The target is an FlhE family flagellar protein from Hafniaceae.

Target sequence: MGIPAGATIQDVVWRYQLLNPAPAGLAVQLCSPQRCFWLDSANGQSSALQGESAASPLTMTLQIPGKGVIYPPVRVVSQQVIVNYR

Starting minibinder: DNGQAIIGYFPYFHELLREAAGDPERRRRILAEMRRVMRREARRMARLAARFPAGERLIIYKDADGIEFIVLSD

The predicted pose of the binder on its target:
């Protein structure tokens, strides 16, 4: 059961929700094993991963540039991705 | 030919449930809140998913350890 072998990504739709409002400078990436692209907002659509295997594990990474501790800590309530493939 | 996978992960609630081990009342409250959030997010994602014509749609849920569960939908 799962995504067919050989299927490739046409585009992705994403949404993430944080417990608290996003701190200034929050940068979020969505990556396949070979490529990353930056997410401009908490939800959106992109073809930046077009052609990657649709069965690829996708990773969402949240970063805050700068020095020091972020307070309150960033906590992620949900991360969701729609992979549209053929 | 066209397909769609909806992949979801809810790390905050998994973390809260881990912290509430052995506390049934707290776990019940966390699960209730988690269900409310998951239902809201499922409605939003369903609207977005409907914009893509797909012959098959998979819903994949990850637990706190990253283990994937596949829930088939039409």
């Amino acid at each position: 059961m799962g995504i067919p072998a050989g299927a490739t990504i046409q585009d992705v739709v994403w949404r993430y929700q944080l417990l608290n409002p996003a701190p200034a400078g929050l940068a979020v990436q969505l990556c396949s094993p070979q490529r990353c692209f930056w997410l401009d907002s908490a939800n959106g659509q992109s073809s930046a991963l077009q052609g990657e295997s649709a069965a690829s594990p996708l990773t969402m990474t949240l970063q805050i540039p700068g020095k020091g501790v972020i307070y309150p800590p960033v906590r992620v309530v949900s991360q969701q991705v729609i992979v549209n493939y053929r | 030919d066209n397909g769609q996978a909806i992949i979801g992960y809810f790390p905050y609630f998994h973390e809260l449930l881990r912290e509430a081990a052995g506390d049934p009342e707290r776990r019940r409250r966390i699960l209730a809140e988690m269900r409310r959030v998951m239902r809201r997010e499922a409605r939003r994602m369903a609207r977005l998913a409907a914009r893509f014509p797909a012959g098959e749609r998979l819903i994949i849920y990850k637990d706190a350890d990253g283990i994937e569960f596949i829930v088939l939908s039409d």

All the structures and binding effects described here are computed predictions, and none has been measured.

Would one expect the Y9A/L58E variant to bind less well than the starting design? No, better binding is predicted. Binder Ala9 keeps its backbone hydrogen bond with target Gln79 and now rests against that residue too. Binder Leu58 lay on target Gly2 and Ile3, whereas Glu58 meets Met1 and hydrogen-bonds to the Gly2 backbone. Either swap could be responsible. Both carry forward into the parent, the best design so far, on which each new variant is built.

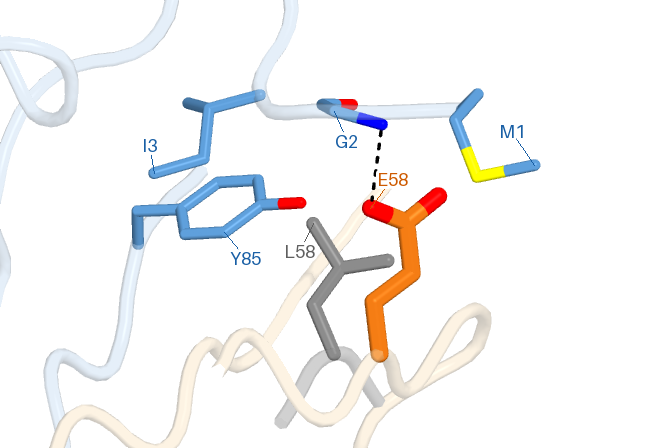
L58E beside target Met1, Gly2 and Ile3, with the old side chain gray, the new one orange and target residues blue. Throughout, dashed lines are the polar contacts of just the one model drawn; the text counts only contacts that most of the models share.

Would E41N/F52Y/D74N be predicted to bind less well than the parent? Yes, far less well. Binder Glu41 had a salt bridge to target Arg15 and a hydrogen bond to Gln80, but the shorter, neutral Asn41 only leans on Gln80. Binder Tyr52 trades target Gln10 for Val13, and binder position 74 gives up a faint contact. The lost charge pairing is a plausible contributor.

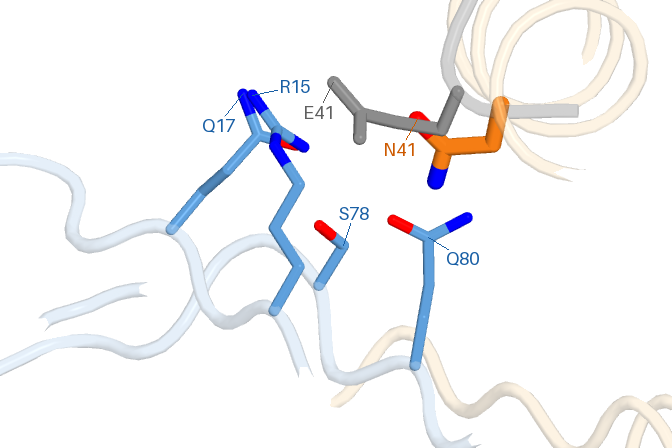
E41N among target Arg15, Gln17, Ser78 and Gln80.

Is G3W/E41I/G66P predicted to bind less well than the parent? Yes, much less well, and the binder can no longer be placed reliably. Isoleucine cannot reproduce binder Glu41's polar bonds, and replacing glycines, one of them paired with target Tyr85, may strain the backbone. Without a trustworthy structure, these remain guesses.

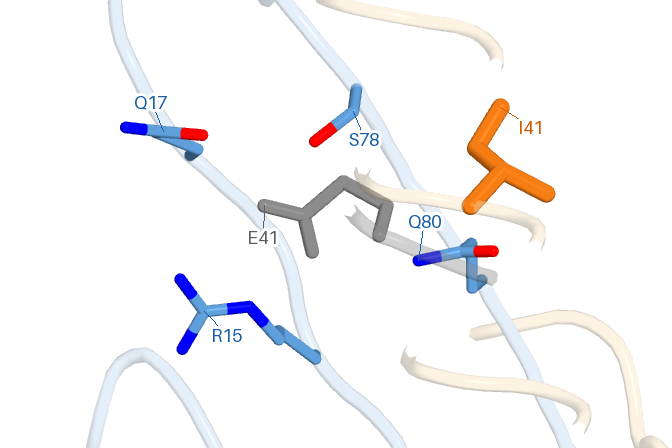
E41I laid onto the parent's pose, near target Arg15 and Gln80.

Is I60L/V71N tolerated without loss of predicted affinity? Yes, it is essentially unchanged. Binder Leu60 picks up target Met1, and binder Tyr61 gains a hydrogen bond to target Gln80, while Asn71 loses the valine's hydrophobic contact with target Ile70. These may offset one another. A tie leaves the parent in place.

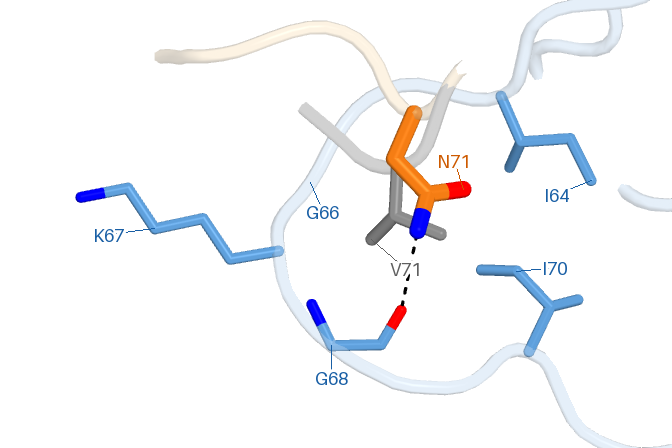
V71N near target Ile64, Lys67 and Ile70.

Does G8A/R44Q/E58D compromise modelled binding? No, it roughly matches the parent. Binder Gln44 still lies against target Arg15 but no longer puts a positive charge beside it, and binder Ala8 stays as peripheral as the glycine. The shorter Asp58 loses hold of target Met1 and Gly2. Relief from repulsion may balance that loss, or neither may matter much.

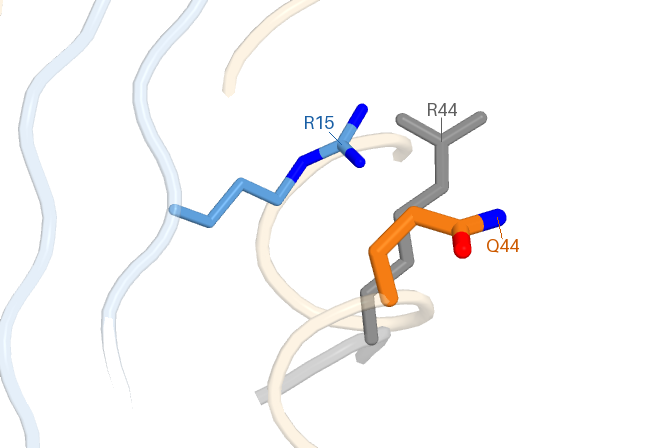
R44Q next to target Arg15.

Would one expect E41N/V71F to bind less well than the parent? Yes, weaker binding is expected. This time binder Asn41 hydrogen-bonds to both target Arg15 and Gln80, though the salt bridge is gone. Binder Arg40 also releases target Gln17, and Phe71 finds no lasting partner in place of target Ile70. Hydrogen bonds from a shorter side chain may be an incomplete substitute for glutamate's.

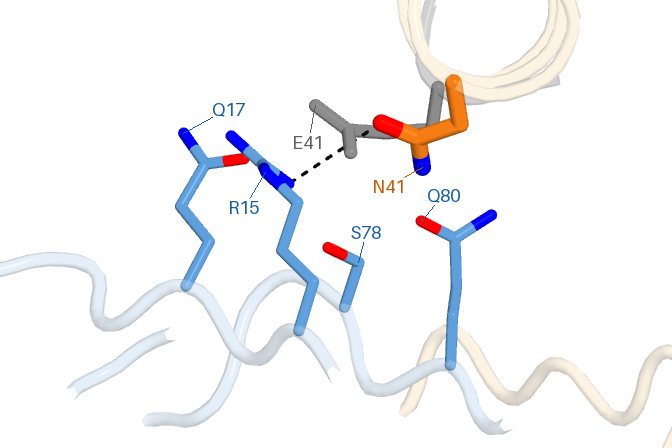
E41N with target Arg15, Gln17 and Gln80.

Would I6V/I7R/E68F be predicted to bind less well than the parent? Yes, less well. Binder Val6 still meets target Ile82, and binder Arg7 keeps its backbone pairing with target Val81 while adding bonds to the backbone of Ala54 and Ser56. However, Phe68 loses the glutamate's contact with target Thr61, and the binder shifts position. The extra hydrogen bonds apparently do not compensate.

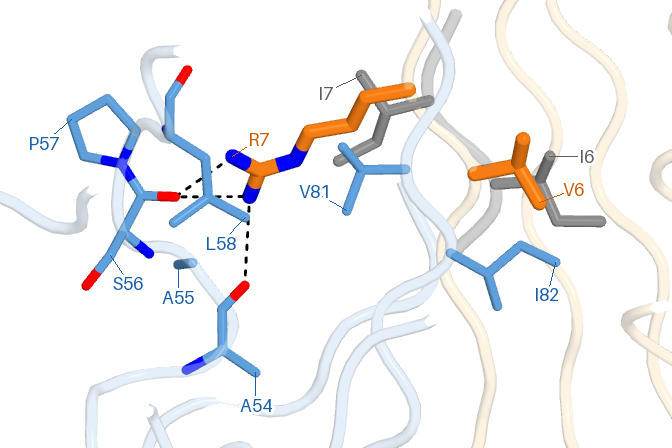
I7R and I6V near target Ala54, Ser56, Val81 and Ile82.

Is G8A/E15L/E41L predicted to bind less well than the parent? Yes, by a wide margin. Binder Leu15 still touches target Arg75 and binder Leu41 touches target Gln80, but the salt bridges to target Arg75 and Arg15 both vanish. Since G8A appeared in a tolerated variant, the likelier cause is leaving these arginines with greasy neighbours in place of acidic partners.

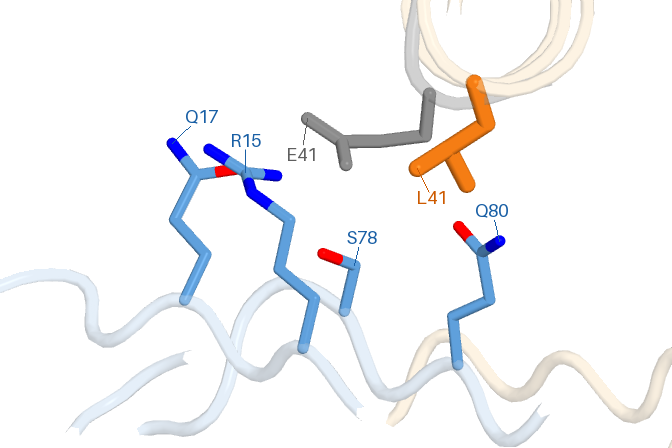
E41L facing target Arg15, Gln17 and Gln80.

Is Q4F/Y12V tolerated without loss of computed affinity? No, the predicted loss is large, and no dependable binding arrangement emerges. In the parent, binder Gln4 hydrogen-bonds to target Asn84, and binder Tyr12 spreads across target Leu19, Arg75 and Val77. Phenylalanine cannot make that side-chain bond and valine covers less surface, so both swaps could contribute.

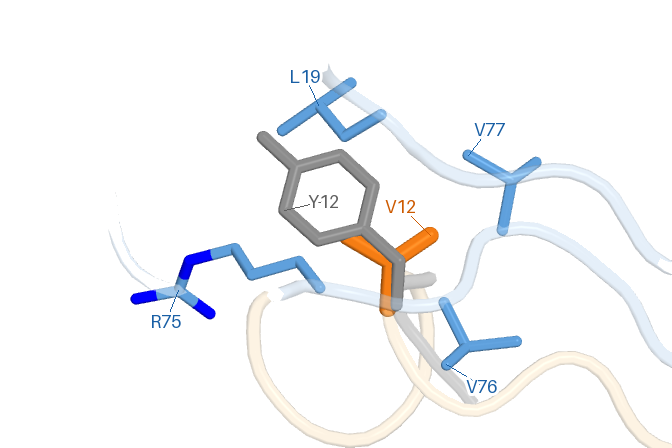
Y12V beside target Leu19, Arg75, Val76 and Val77.

Does A5V/F10Y/E56K compromise predicted binding? No, it is an improvement. Binder Val5 keeps the alanine's contacts and extends to target Tyr85. Binder Tyr10 stays on target Ser78 and, with a hydroxyl added, hydrogen-bonds to Gln80, which loses its bond to binder Glu41. Where binder Glu56 only grazed the target, Lys56 bonds to the backbone of target Gly2 and lies against Pro4. The credit cannot be divided, and all three swaps join the parent.

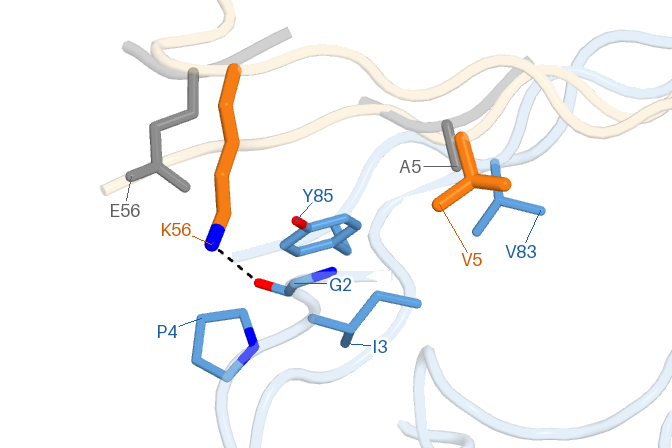
A5V and E56K with target Gly2, Ile3, Pro4 and Tyr85.

Would one expect Y10F/Y12V/G66V to bind less well than this new parent? Yes, weaker binding is predicted. Binder Phe10 gives up the hydrogen bond to target Gln80, although binder Glu41 regains its own. Binder Val12 keeps the backbone bond with target Val76 but falls short of Leu19, and binder Phe13 comes away from target Val77. Binder Val66 adds little contact. Thinner packing around the first helix is a reasonable explanation.

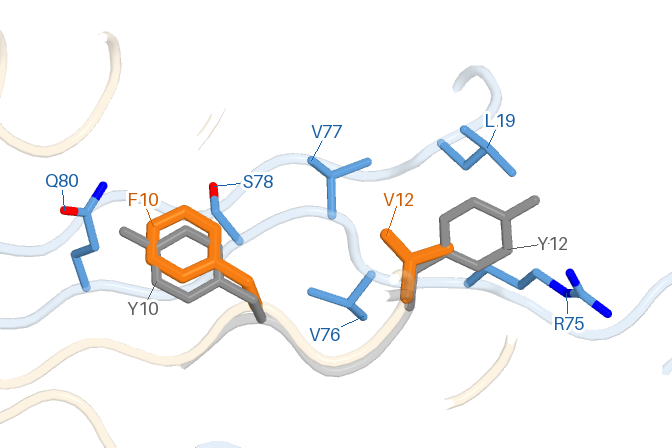
Y12V and Y10F near target Leu19, Val77, Ser78 and Gln80.

Would G3S/V5Y/E58A be expected to bind less well than the parent? Yes, far less well. Binder Ser3 and Tyr5 keep their backbone pairing and even add contacts, the tyrosine reaching target Ala54. Meanwhile binder Ala58 lets go of target Met1 and Gly2, and binder Lys56 loses its bond to that glycine. Asp58 shed the same contacts as Ala58 in a tolerated variant, so the further loss at Lys56 or extra bulk on the strand may matter here.

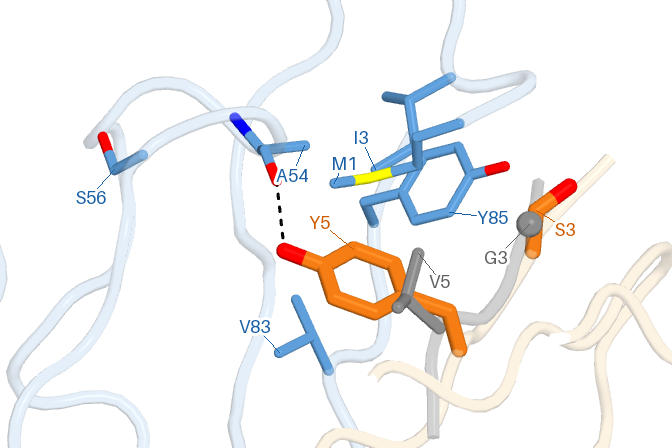
V5Y and G3S among target Ile3, Ala54, Val83 and Tyr85.

Is N2F/E41Q/L72G predicted to bind less well than the parent? No, about as well. Binder Gln41 replaces the salt bridge to target Arg15 with a hydrogen bond and stays against Gln80. Binder Phe2 gains target Arg86, while binder Gly72 loses a backbone bond with target Ile64. The link from binder Arg40 to target Gln17 also goes, so it seems dispensable. Glutamine is as long as glutamate, suggesting that reach and polarity count for more than charge alone.

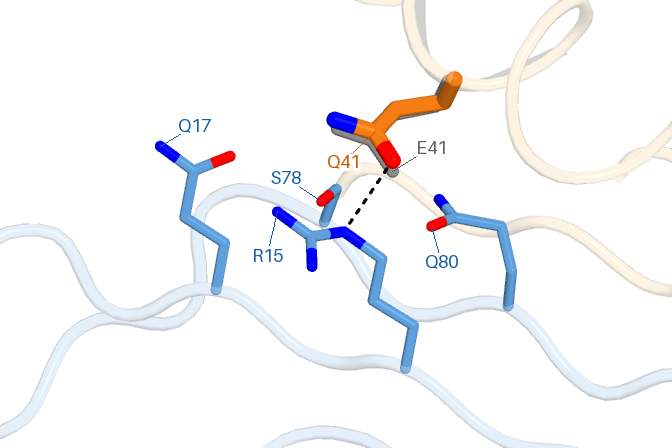
E41Q beside target Arg15, Gln17 and Gln80.

Is E41Y/M45Y/K56H tolerated without loss of predicted affinity? No, it falls sharply. Binder Tyr41 hydrogen-bonds to target Arg15 and Gln17, but Tyr45 loses the methionine's seat on target Gln80 and Ile82, and His56 loses the lysine's grip on target Gly2 and Pro4. The binder moves, and its Leu48 leaves target Val13. Two large rings a helical turn apart may be more than this surface can fit.

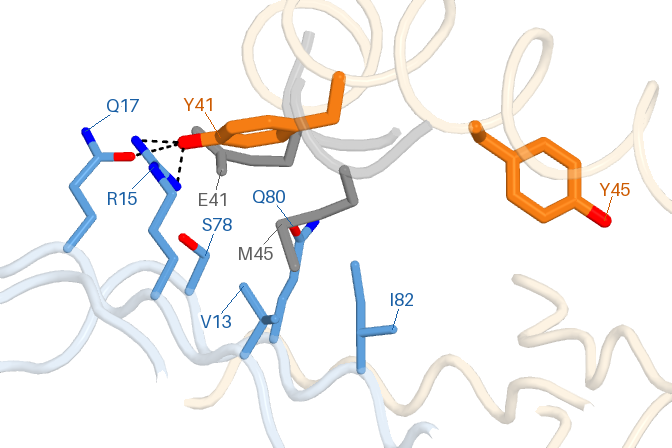
E41Y and M45Y against target Val13, Arg15, Gln80 and Ile82.

Does R44E/M45A compromise computed binding? No, it is about level with the parent. Binder Glu44 removes the like-charge pairing with target Arg15, though it forms no salt bridge. Binder Ala45 only skims target Gln80 and Ile82, which the methionine covered, and binder Tyr10 loses its bond to that glutamine. Friendlier charge may be paying for poorer packing, and neither swap is kept.

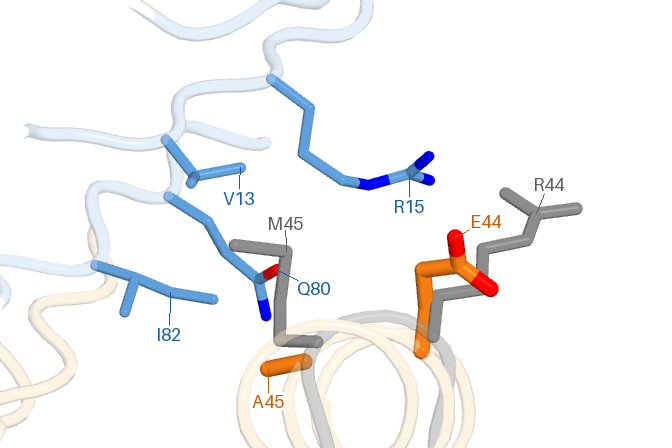
M45A and R44E near target Arg15, Gln80 and Ile82.

Would one expect G8H/V71F/D74N to bind less well than the parent? No, one would expect better binding. All three binder positions go from glancing contact to firm engagement: His8 rests on target Gln80, Phe71 covers the hydrophobic target residues Leu62 and Val74, and Asn74 pairs its backbone with target Gly66. All three enter the parent. V71F and D74N each appeared earlier in a losing variant alongside E41N, which casts further suspicion on that swap, although Phe71 and Asn74 made no stable contacts then.

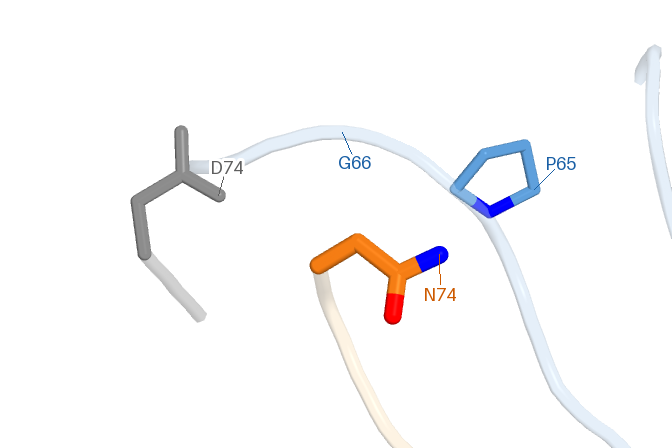
D74N near target Pro65 and Gly66, with the old binder laid onto the new pose.

Would A49L/F52N/E68A be predicted to bind less well than the updated parent? Yes, less well. Binder Asn52 loses the ring's contact with target Asn84, and the larger Leu49 finds nothing on the target to hold. Binder Ala68 gives up both the packing on target Thr59 and the backbone bond with Met60. Loosening these two binder loops probably accounts for the decline.

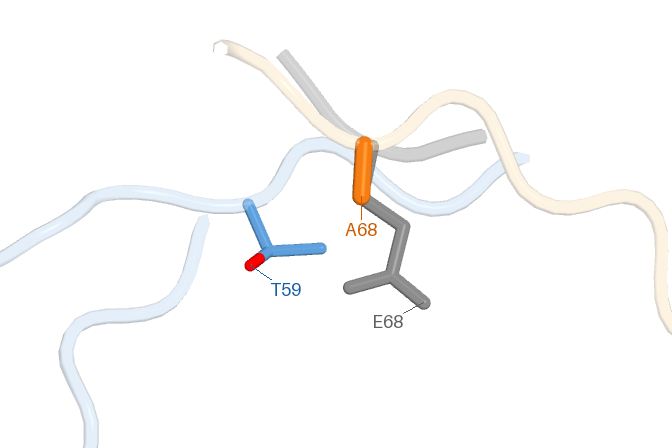
E68A next to target Thr59.

Is M45H/L48I/N74W expected to bind less well than the parent? Yes, less well. Binder His45 keeps the methionine's partners, while binder Ile48 touches target Ile82 instead of Val13. Binder Trp74 loses the backbone bond with target Gly66 and, despite its size, merely brushes that loop. Binder Tyr10 also loses its bond to target Gln80. The missing hydrogen bonds are plausible causes, though no swap is tested alone.

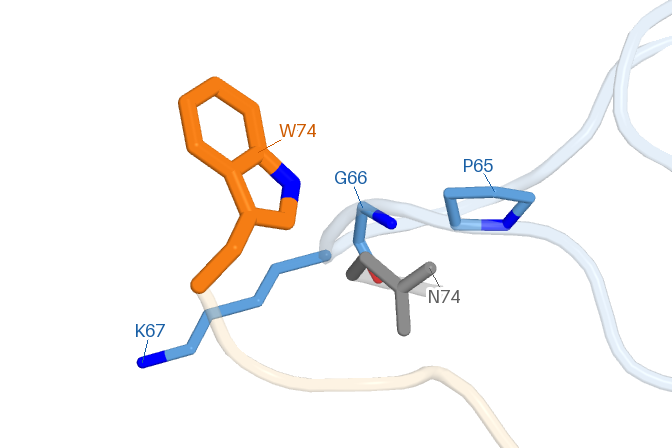
N74W near target Pro65, Gly66 and Lys67, with the old binder laid onto the new pose.

Is D1E/V5R tolerated without loss of modelled affinity? Yes, it stays about the same. Binder Glu1 remains on the fringe. Binder Arg5 preserves the contact with target Ile3 and the backbone bond with Val83, and adds bonds to the backbone of target Ala54 and Ser56. Packing lost elsewhere, including binder Lys56 on target Pro4, may cancel the gain. The parent stands.

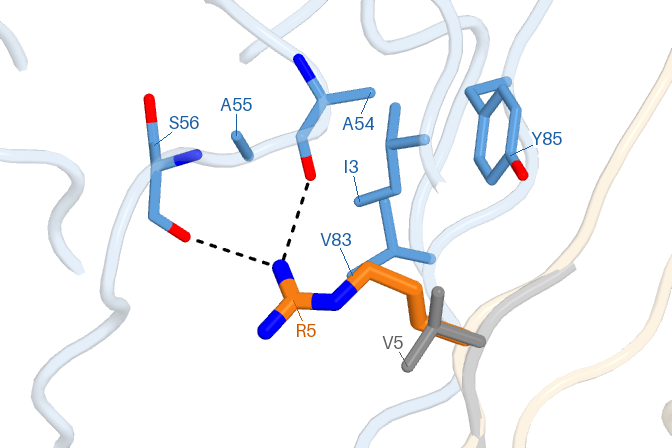
V5R among target Ile3, Ala54, Ser56 and Val83.

The best design overall combines Y9A/L58E, A5V/F10Y/E56K and G8H/V71F/D74N. It is predicted to bind far better than the starting design, with a confidently modelled interface.

Final sequence: DNGQVIIHAYPYFHELLREAAGDPERRRRILAEMRRVMRREARRMARLAARFPAGKREIIYKDADGIEFIFLSN

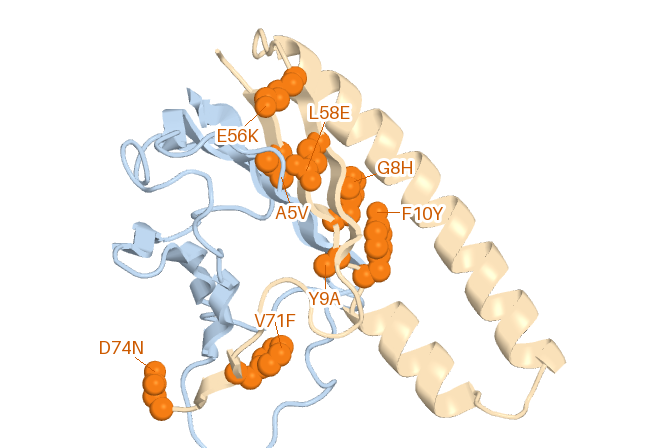
The final complex, with the target pale blue, the binder pale orange and side chains that differ from the start as orange spheres.

What does this target want from a binder? The predictions favor backbone pairing along two stretches: binder residues 3 to 9 against target Gln79 to Tyr85, and binder residues 68 to 74 against target Met60 to Gly66. Because the swaps come in groups, side-chain preferences are inferences. Along the first stretch they point to valine at binder position 5, with arginine tolerated, and to His8 and Tyr10 to engage target Gln80. Along the second they point to Glu68, an aromatic ring at 71 for target Leu62 and Val74, and Asn74.

On the binder's helices, the predictions favor a large aromatic at 12 that reaches target Leu19, an acid at 15 for target Arg75, and glutamate or the equally long glutamine at 41 for target Arg15. Binder Met45, Leu48 and Phe52 supply nearby packing, position 44 accepts either charge or none, and the long, polar Lys56 and Glu58 hold the target's N-terminus. The predictions argue against shorter, greasy or aromatic residues at binder position 41, valine at 12, paired tyrosines at 41 and 45, and large rings at 3 to 5. Added contacts appear most useful when the existing backbone pairing and the binder's overall position stay intact.